Client: The target is a plasmid mobilization protein from Eubacteriales.

Its sequence: MAKRNKAKVIRFTDEEWEHLNQEAMKAGVSKERFVRDAVAGIELTSKPPEELAALIKELNAIGNNINQIARIANSKHEITQQELTVVECLVKQIWEKVLEL

The starting minibinder, 94 residues long: SEEEKIKELMEEMIEHVEIVLEKIEEIEENVDLTEEEKEELEAIFDAFDDLKEYIEDAIEKGKLSGFTYVDIAQTFKALLIDFLEFKYKNIYPN

Folding the sequences together gives this model.
Amino acid sequence: MAKRNKAKVIRFTDEEWEHLNQEAMKAGVSKERFVRDAVAGIELTSKPPEELAALIKELNAIGNNINQIARIANSKHEITQQELTVVECLVKQIWEKVLEL
Amino acid sequence: SEEEKIKELMEEMIEHVEIVLEKIEEIEENVDLTEEEKEELEAIFDAFDDLKEYIEDAIEKGKLSGFTYVDIAQTFKALLIDFLEFKYKNIYPN
């Protein structure tokens, strides 16, 4: 029989705590048992390292495009509406990638 | 007007920064980090917070130019890369 000799204090928000209470109640088990069963049965879906590295590469490419626009605008001492629109679009692309995390 | 559009873009960027700051706080609260990792993450948090203050100051002072927005966008992207590299190195090690 495995010994339960590891302990960690875990703090929850009120919302997280209420969710745990309700899920344990629905399952008909203690909160402690619910947590142990969830951990035993869960594989956390985390971003794999390869996916994160690819995202960083994409963000660097998008950022290089912003930098090119900035250099051109600085050399001519103006930014056109078209250039501003492109930068806005590139920022939206960056943000859409971040939201996937 | 152009200034109104730029103000809207800067306000939208504040919202983006605030969401990233919230994500950083979630890591600080929920992940066991070494002392060195905590210091690195705090520096990233402070940089995003500084960007937020810069944007707010620019709006208050009426610095509503396309150049200001481009500077903000460049800074946001650079800080975001720093944050993602922190996650890649320290939270998703391989």
């Amino acid at each position: 029989m495995a010994k339960r000799n590891k302990a960690k204090v875990i703090r929850f928000t009120d919302e997280e705590w209420e969710h745990l209470n309700q899920e344990a109640m629905k399952a008909g088990v203690s909160k402690e048992r619910f947590v142990r069963d969830a951990v035993a049965g869960i594989e956390l879906t985390s971003k794999p390292p390869e996916e994160l590295a690819a995202l960083i590469k994409e963000l660097n490419a998008i950022g290089n495009n912003i930098n090119q626009i900035a250099r051109i605008a600085n050399s001519k001492h103006e930014i056109t509406q078209q250039e501003l629109t492109v930068v806005e679009c590139l920022v939206k692309q960056i943000w859409e990638k971040v939201l996937e995390l | 007007s152009e200034e109104e559009k730029i103000k809207e873009l800067m306000e939208e960027m504040i919202e983006h920064v605030e969401i990233v700051l919230e994500k950083i706080e979630e890591i600080e609260e929920n992940v066991d980090l070494t002392e060195e990792e905590k210091e690195e993450l705090e520096a990233i948090f402070d940089a995003f917070d500084d960007l937020k203050e810069y944007i707010e100051d620019a709006i208050e002072k009426g610095k509503l130019s396309g150049f200001t927005y481009v500077d903000i966008a460049q800074t946001f992207k650079a800080l975001l890369i720093d944050f993602l590299e922190f996650k890649y190195k320290n939270i998703y090690p391989n």

Where do they meet?

Consultant: Mainly along the target's helices, on a largely hydrophobic surface that includes L52, I56, L59, L84, V87, V91, W95 and V98. The binder faces it with helices 1 and 3. Every structure and binding effect here is computed, and however plausible, none is measured. Each design is compared with the template, the best sequence so far, and substitutions always refer to the binder.

Client: The first design is F67L, in helix 3. The phenylalanine lies against target A73, N74, H77, E78 and I79.

Consultant: Predicted binding is essentially unchanged, so the starting sequence remains the template. Leucine keeps target A73, H77 and E78, which suggests the ring's extra reach adds little.

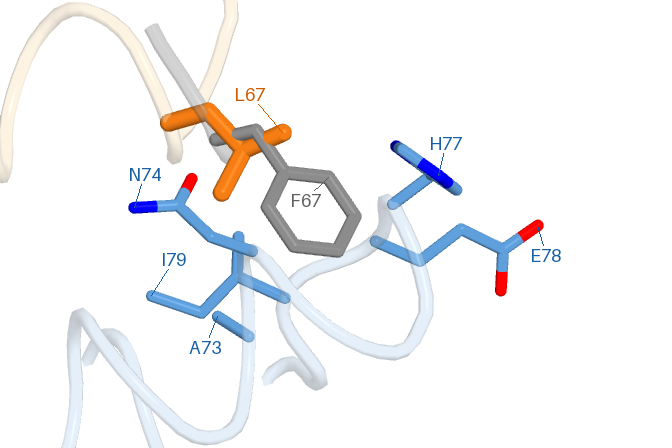
F67L beside target A73, N74, H77, E78 and I79, with the old side chain gray, the new one orange and target residues blue. The close-ups each come from a single predicted structure, whose polar contacts are dashed; the text counts only contacts that most of the models share.

Client: What about Y88I? This tyrosine, late in helix 3, touches target P49, L52 and A53.

Consultant: It is predicted to improve binding and becomes the template. Isoleucine keeps target L52 and A53, while binder Y69 gains target V91 and binder K77 gains target L59. A compact aliphatic side chain may let the whole helix seat better.

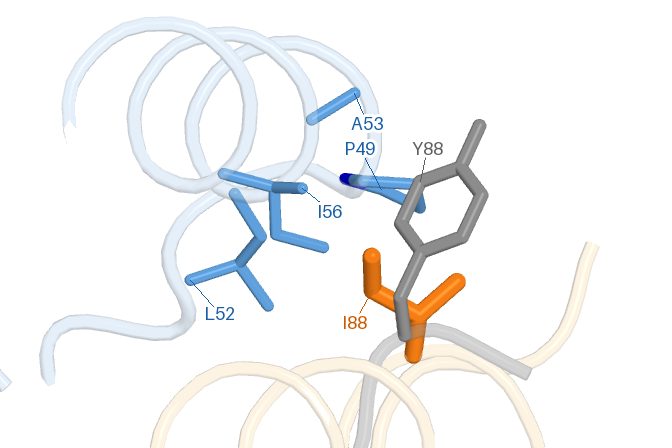
Y88I with target P49, L52, A53 and I56.

Client: In helix 1, K23 only grazes target V98. What does K23R do?

Consultant: The calculation finds no real difference, and lysine stays. Arginine hydrogen-bonds to the backbone of target V98, but competition from water may cancel the gain.

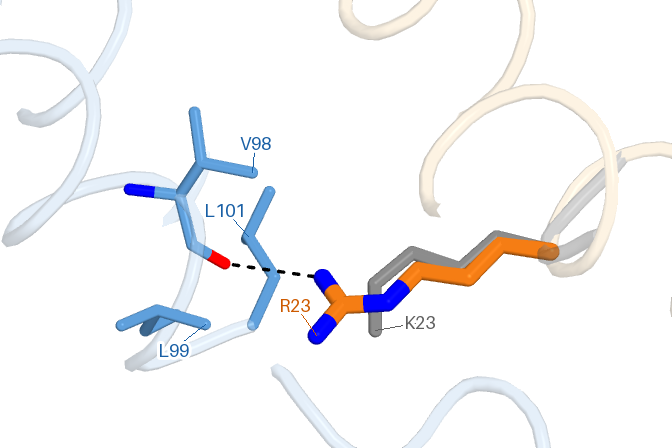
K23R near target V98, L99 and L101, with the old binder laid onto the new pose.

Client: And I19V, where the helix 1 isoleucine rests against target W95?

Consultant: That is predicted to be neutral and is not kept. Valine still reaches the tryptophan, so the missing carbon seems dispensable.

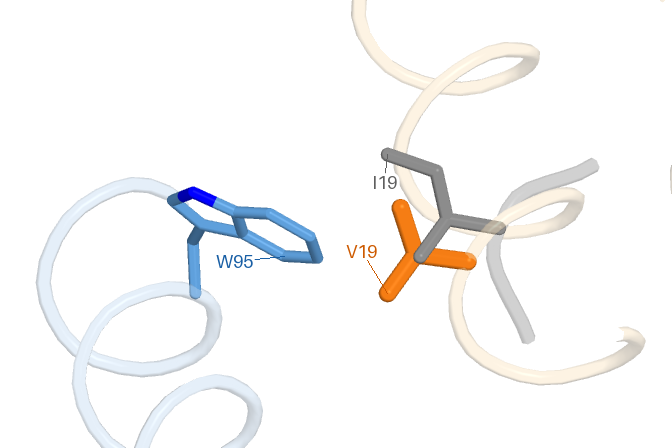
I19V beside target W95.

Client: E2D shortens a glutamate that just brushes target Q81 from the start of helix 1.

Consultant: Predicted binding holds level, and the template stands. Aspartate has no lasting contact with the target, but there was probably little to lose.

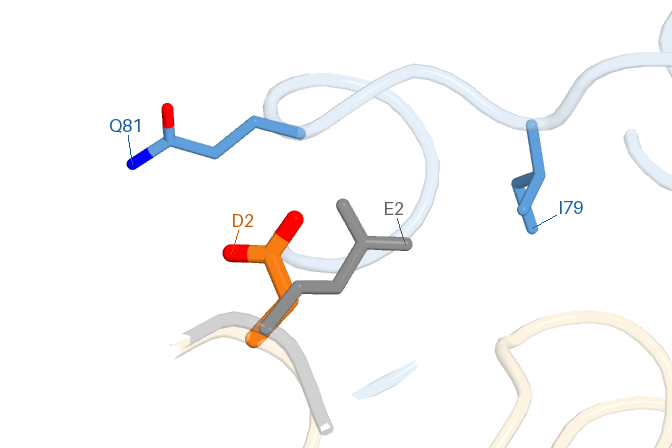
E2D near target I79 and Q81.

Client: How does I6L fare? The isoleucine sits against target L84.

Consultant: The calculation has no preference, so isoleucine remains. Leucine meets the same residue, apparently offering equivalent hydrophobic surface.

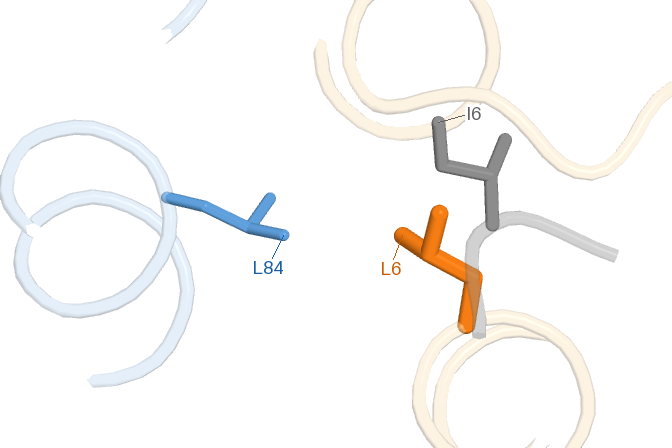
I6L beside target L84.

Client: Now K5R with M13G, both in helix 1. The lysine forms a salt bridge with target E88, and the methionine contacts target V91.

Consultant: Together they are predicted to strengthen binding, and both join Y88I in the template. Arginine keeps the salt bridge, hydrogen-bonds to target Q81 and T85, and leans on target L84. Glycine only skims target W95, while binder H16 and I19 gain target V98. Arginine's broad guanidinium group suits several polar partners, and removing methionine might let the helix settle differently, but neither substitution can be credited alone.

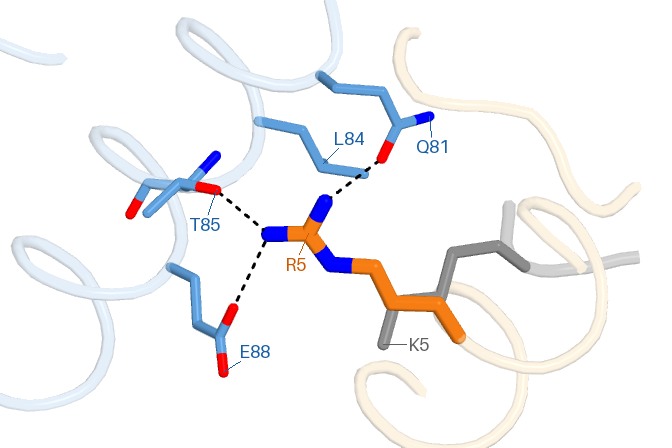
K5R with target Q81, L84, T85 and E88.

Client: Suppose F67L is paired with L84F. F67 covers the target patch from A73 to I79, and binder L84, in helix 3, touches target I56 and L101.

Consultant: The pair is disfavored by the calculation and dropped. L67 again gives up target N74 and I79. F84 adds target L55 and L59, yet binder K23 loses the template's hydrogen bond to the backbone of target L101. Since F67L alone was neutral earlier, the likelier cause is a ring too bulky for position 84.

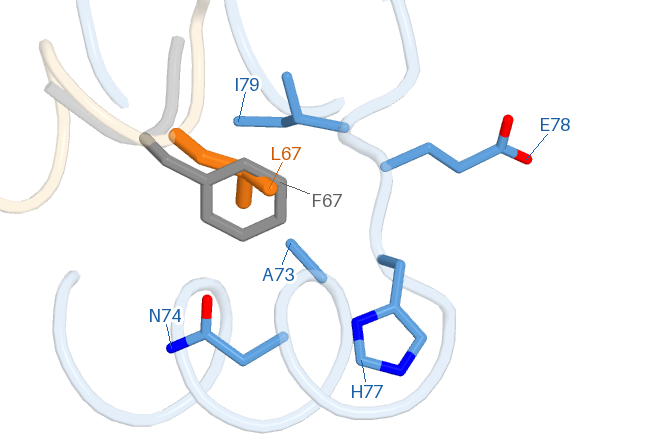
F67L with target A73, N74, H77, E78 and I79.

Client: What happens with Y69K? This helix 3 tyrosine spans target L84, V87 and V91.

Consultant: It is predicted to impair binding severely and is discarded. Lysine retains only target V87, and binder R5 loses target L84 and T85. Putting a charge against this hydrophobic patch probably costs too much in lost hydration.

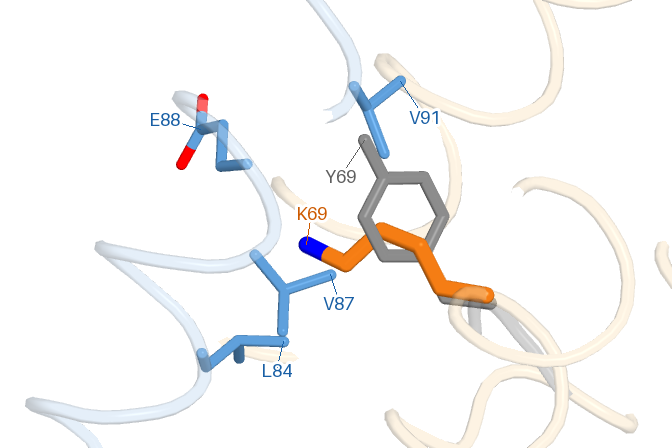
Y69K with target L84, V87, E88 and V91.

Client: Take D32P with F67L. The loop aspartate is near the like-charged target E16, and F67 has its usual patch around target H77.

Consultant: No appreciable change is predicted, and neither is adopted. Proline makes no stable target contact, and leucine keeps target A73, H77 and E78. Any repulsion from the aspartate appears minor.

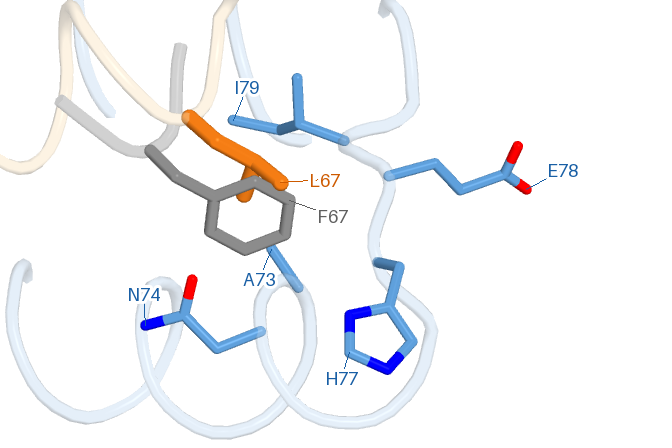
F67L against target A73, N74, H77, E78 and I79.

Client: And I88L, replacing the isoleucine that meets target L52 and A53?

Consultant: The two come out about even in the calculation, so isoleucine stays. Leucine holds target L52 and trades A53 for P49. Either aliphatic shape seems to fit.

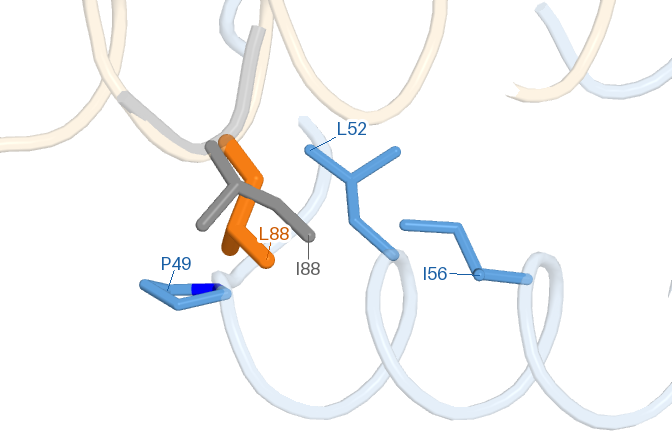
I88L near target P49, L52 and I56, with the old binder laid onto the new pose.

Client: Consider I19T with K23R. I19 now contacts target V98, and K23 hydrogen-bonds to the backbone of target L101.

Consultant: This design is predicted to weaken binding sharply and is set aside. Arginine preserves the hydrogen bond, but threonine sits against target W95, and binder H16 also loses target V98. K23R and I19V were each neutral on an earlier template, so suspicion falls on threonine's hydroxyl in nonpolar surroundings, though I19T is not isolated.

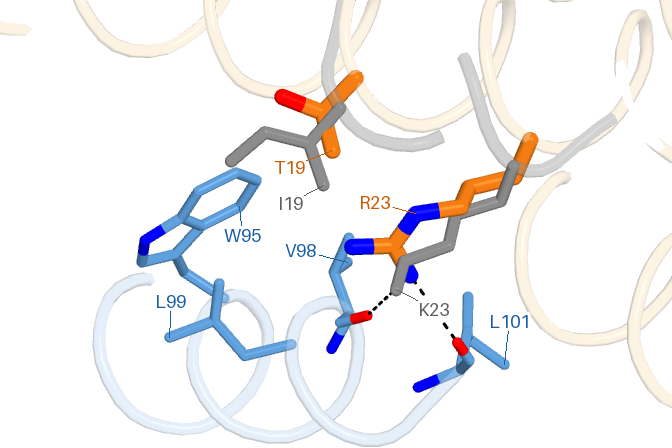
K23R and I19T with target W95, V98, L99 and L101.

Client: What of Y69M with K87M, both in helix 3? The tyrosine covers target L84, V87 and V91, while the lysine hardly reaches target L52.

Consultant: Binding is predicted to stay much the same, and the template is retained. M69 keeps only target V91, and M87 settles against target L52. Position 69 may accept a nonpolar replacement, although the new contact at 87 could mask a loss.

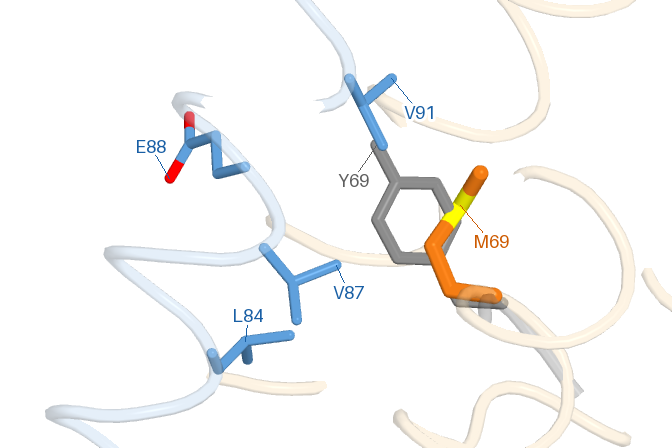
Y69M with target L84, V87, E88 and V91.

Client: E28L changes a helix 1 glutamate with no persistent target contact.

Consultant: The calculation is indifferent, so glutamate stays. Leucine does not engage the target either, presumably because it is too far away.

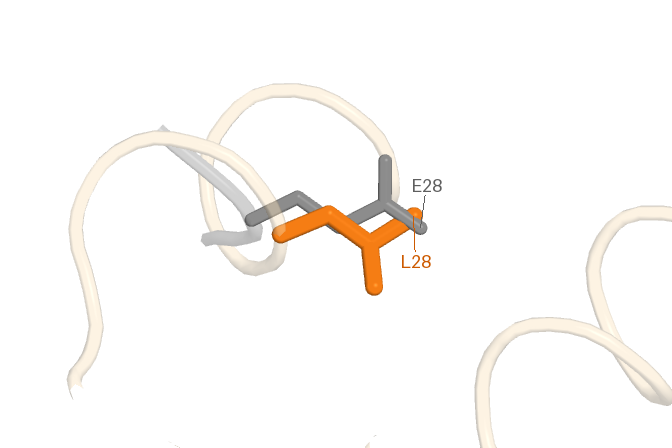
E28L, with no target residue close enough to be drawn.

Client: How about H16M? The helix 1 histidine lies against target W95 and V98.

Consultant: It leaves predicted binding about where it was and is not carried forward. Methionine keeps target W95 and exchanges V98 for L99, seemingly an even trade.

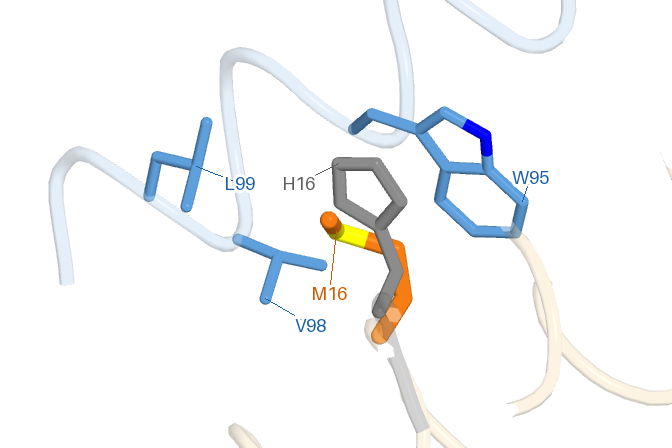
H16M with target W95, V98 and L99.

Client: Then Y69F with F83V. Y69 touches target L84, V87 and V91, and F83, also in helix 3, touches target L101.

Consultant: The predicted effect is negligible, and both are left out. F69 keeps target V87 and V91 and reaches W95, suggesting the hydroxyl is unnecessary. V83 scarcely meets target L101, but binder V20 and K87 pick that residue up and may compensate.

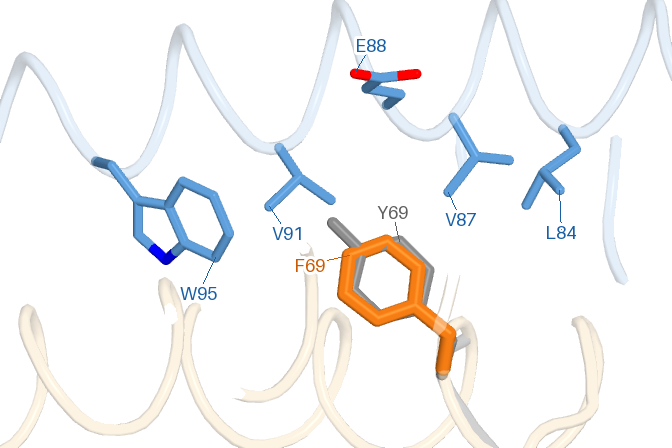
Y69F with target L84, V87, E88, V91 and W95.

Client: What does L84R do, where the binder's leucine contacts target I56 and L101?

Consultant: It is strongly disfavored by the calculation, so leucine stays. Arginine keeps both neighbors and adds target L55, but probably pays heavily for bringing bulk and charge among them. Binder H16 and I19 also lose target V98, and binder K23 loses its hydrogen bond.

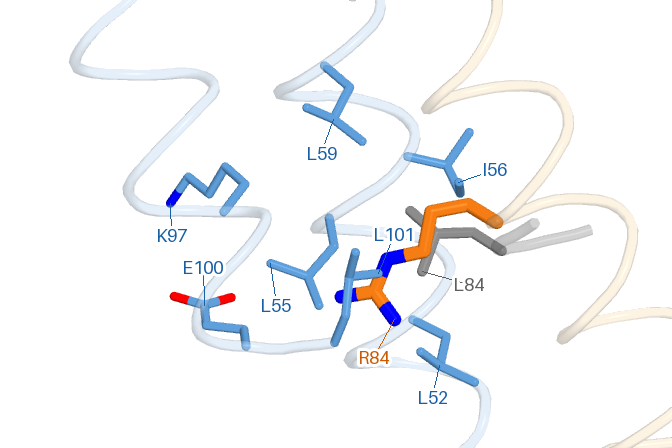
L84R with target L52, L55, I56, L59, K97, E100 and L101.

Client: And H16I with I88V? H16 touches target W95 and V98, and I88 touches target L52 and A53.

Consultant: The combination is predicted to weaken binding and is not kept. I16 adds target L99, whereas V88 loses target A53. Binder I19 also loses target V98, and binder K77 loses target L59. Valine may be too short, or branched isoleucine awkward at 16, but the contacts cannot settle which.

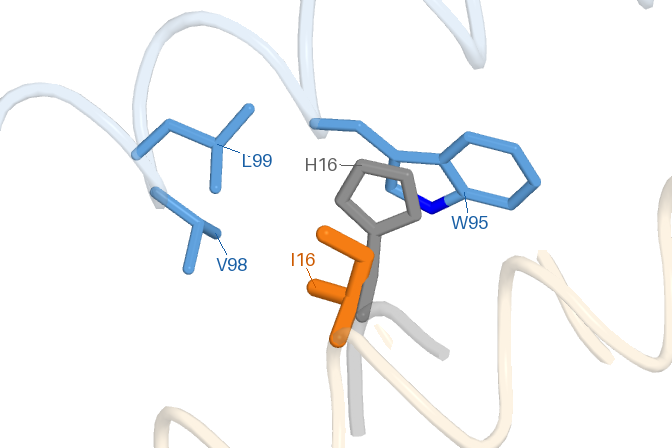
H16I with target W95, V98 and L99.

Client: Which design is best overall?

Consultant: The one carrying K5R, M13G and Y88I. It is predicted to improve binding greatly over the start, and its modelled interface is confident.

Its sequence: SEEERIKELMEEGIEHVEIVLEKIEEIEENVDLTEEEKEELEAIFDAFDDLKEYIEDAIEKGKLSGFTYVDIAQTFKALLIDFLEFKIKNIYPN

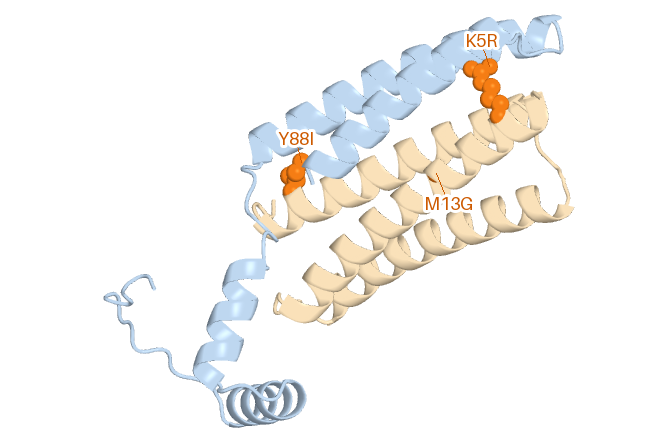
The final complex, with the target pale blue, the binder pale orange and side chains that differ from the start as orange spheres.

Client: So what does this target want from a binder?

Consultant: The predictions favor well-fitted nonpolar side chains along helix 3: leucine at binder position 84 against target I56 and L101, isoleucine or leucine at 88 against target L52, and tyrosine or another sizeable hydrophobic residue at 69 near target V87 and V91. Binder F76, K77, L80 and I81 also line the interface, and Q74 hydrogen-bonds to target N67, though none is varied here.

On helix 1, they favor arginine at 5 facing target Q81, T85 and E88, together with glycine at 13. Histidine or methionine at 16 and an aliphatic residue at 19 suit the surface around target W95 and V98. Binder positions 2, 6, 23, 28 and 67 tolerate the replacements tried.

Above all, the predictions argue for avoiding positive charge at binder positions 69 and 84. Less certainly, they disfavor an aromatic ring at 84, a polar residue at 19, and H16I combined with I88V.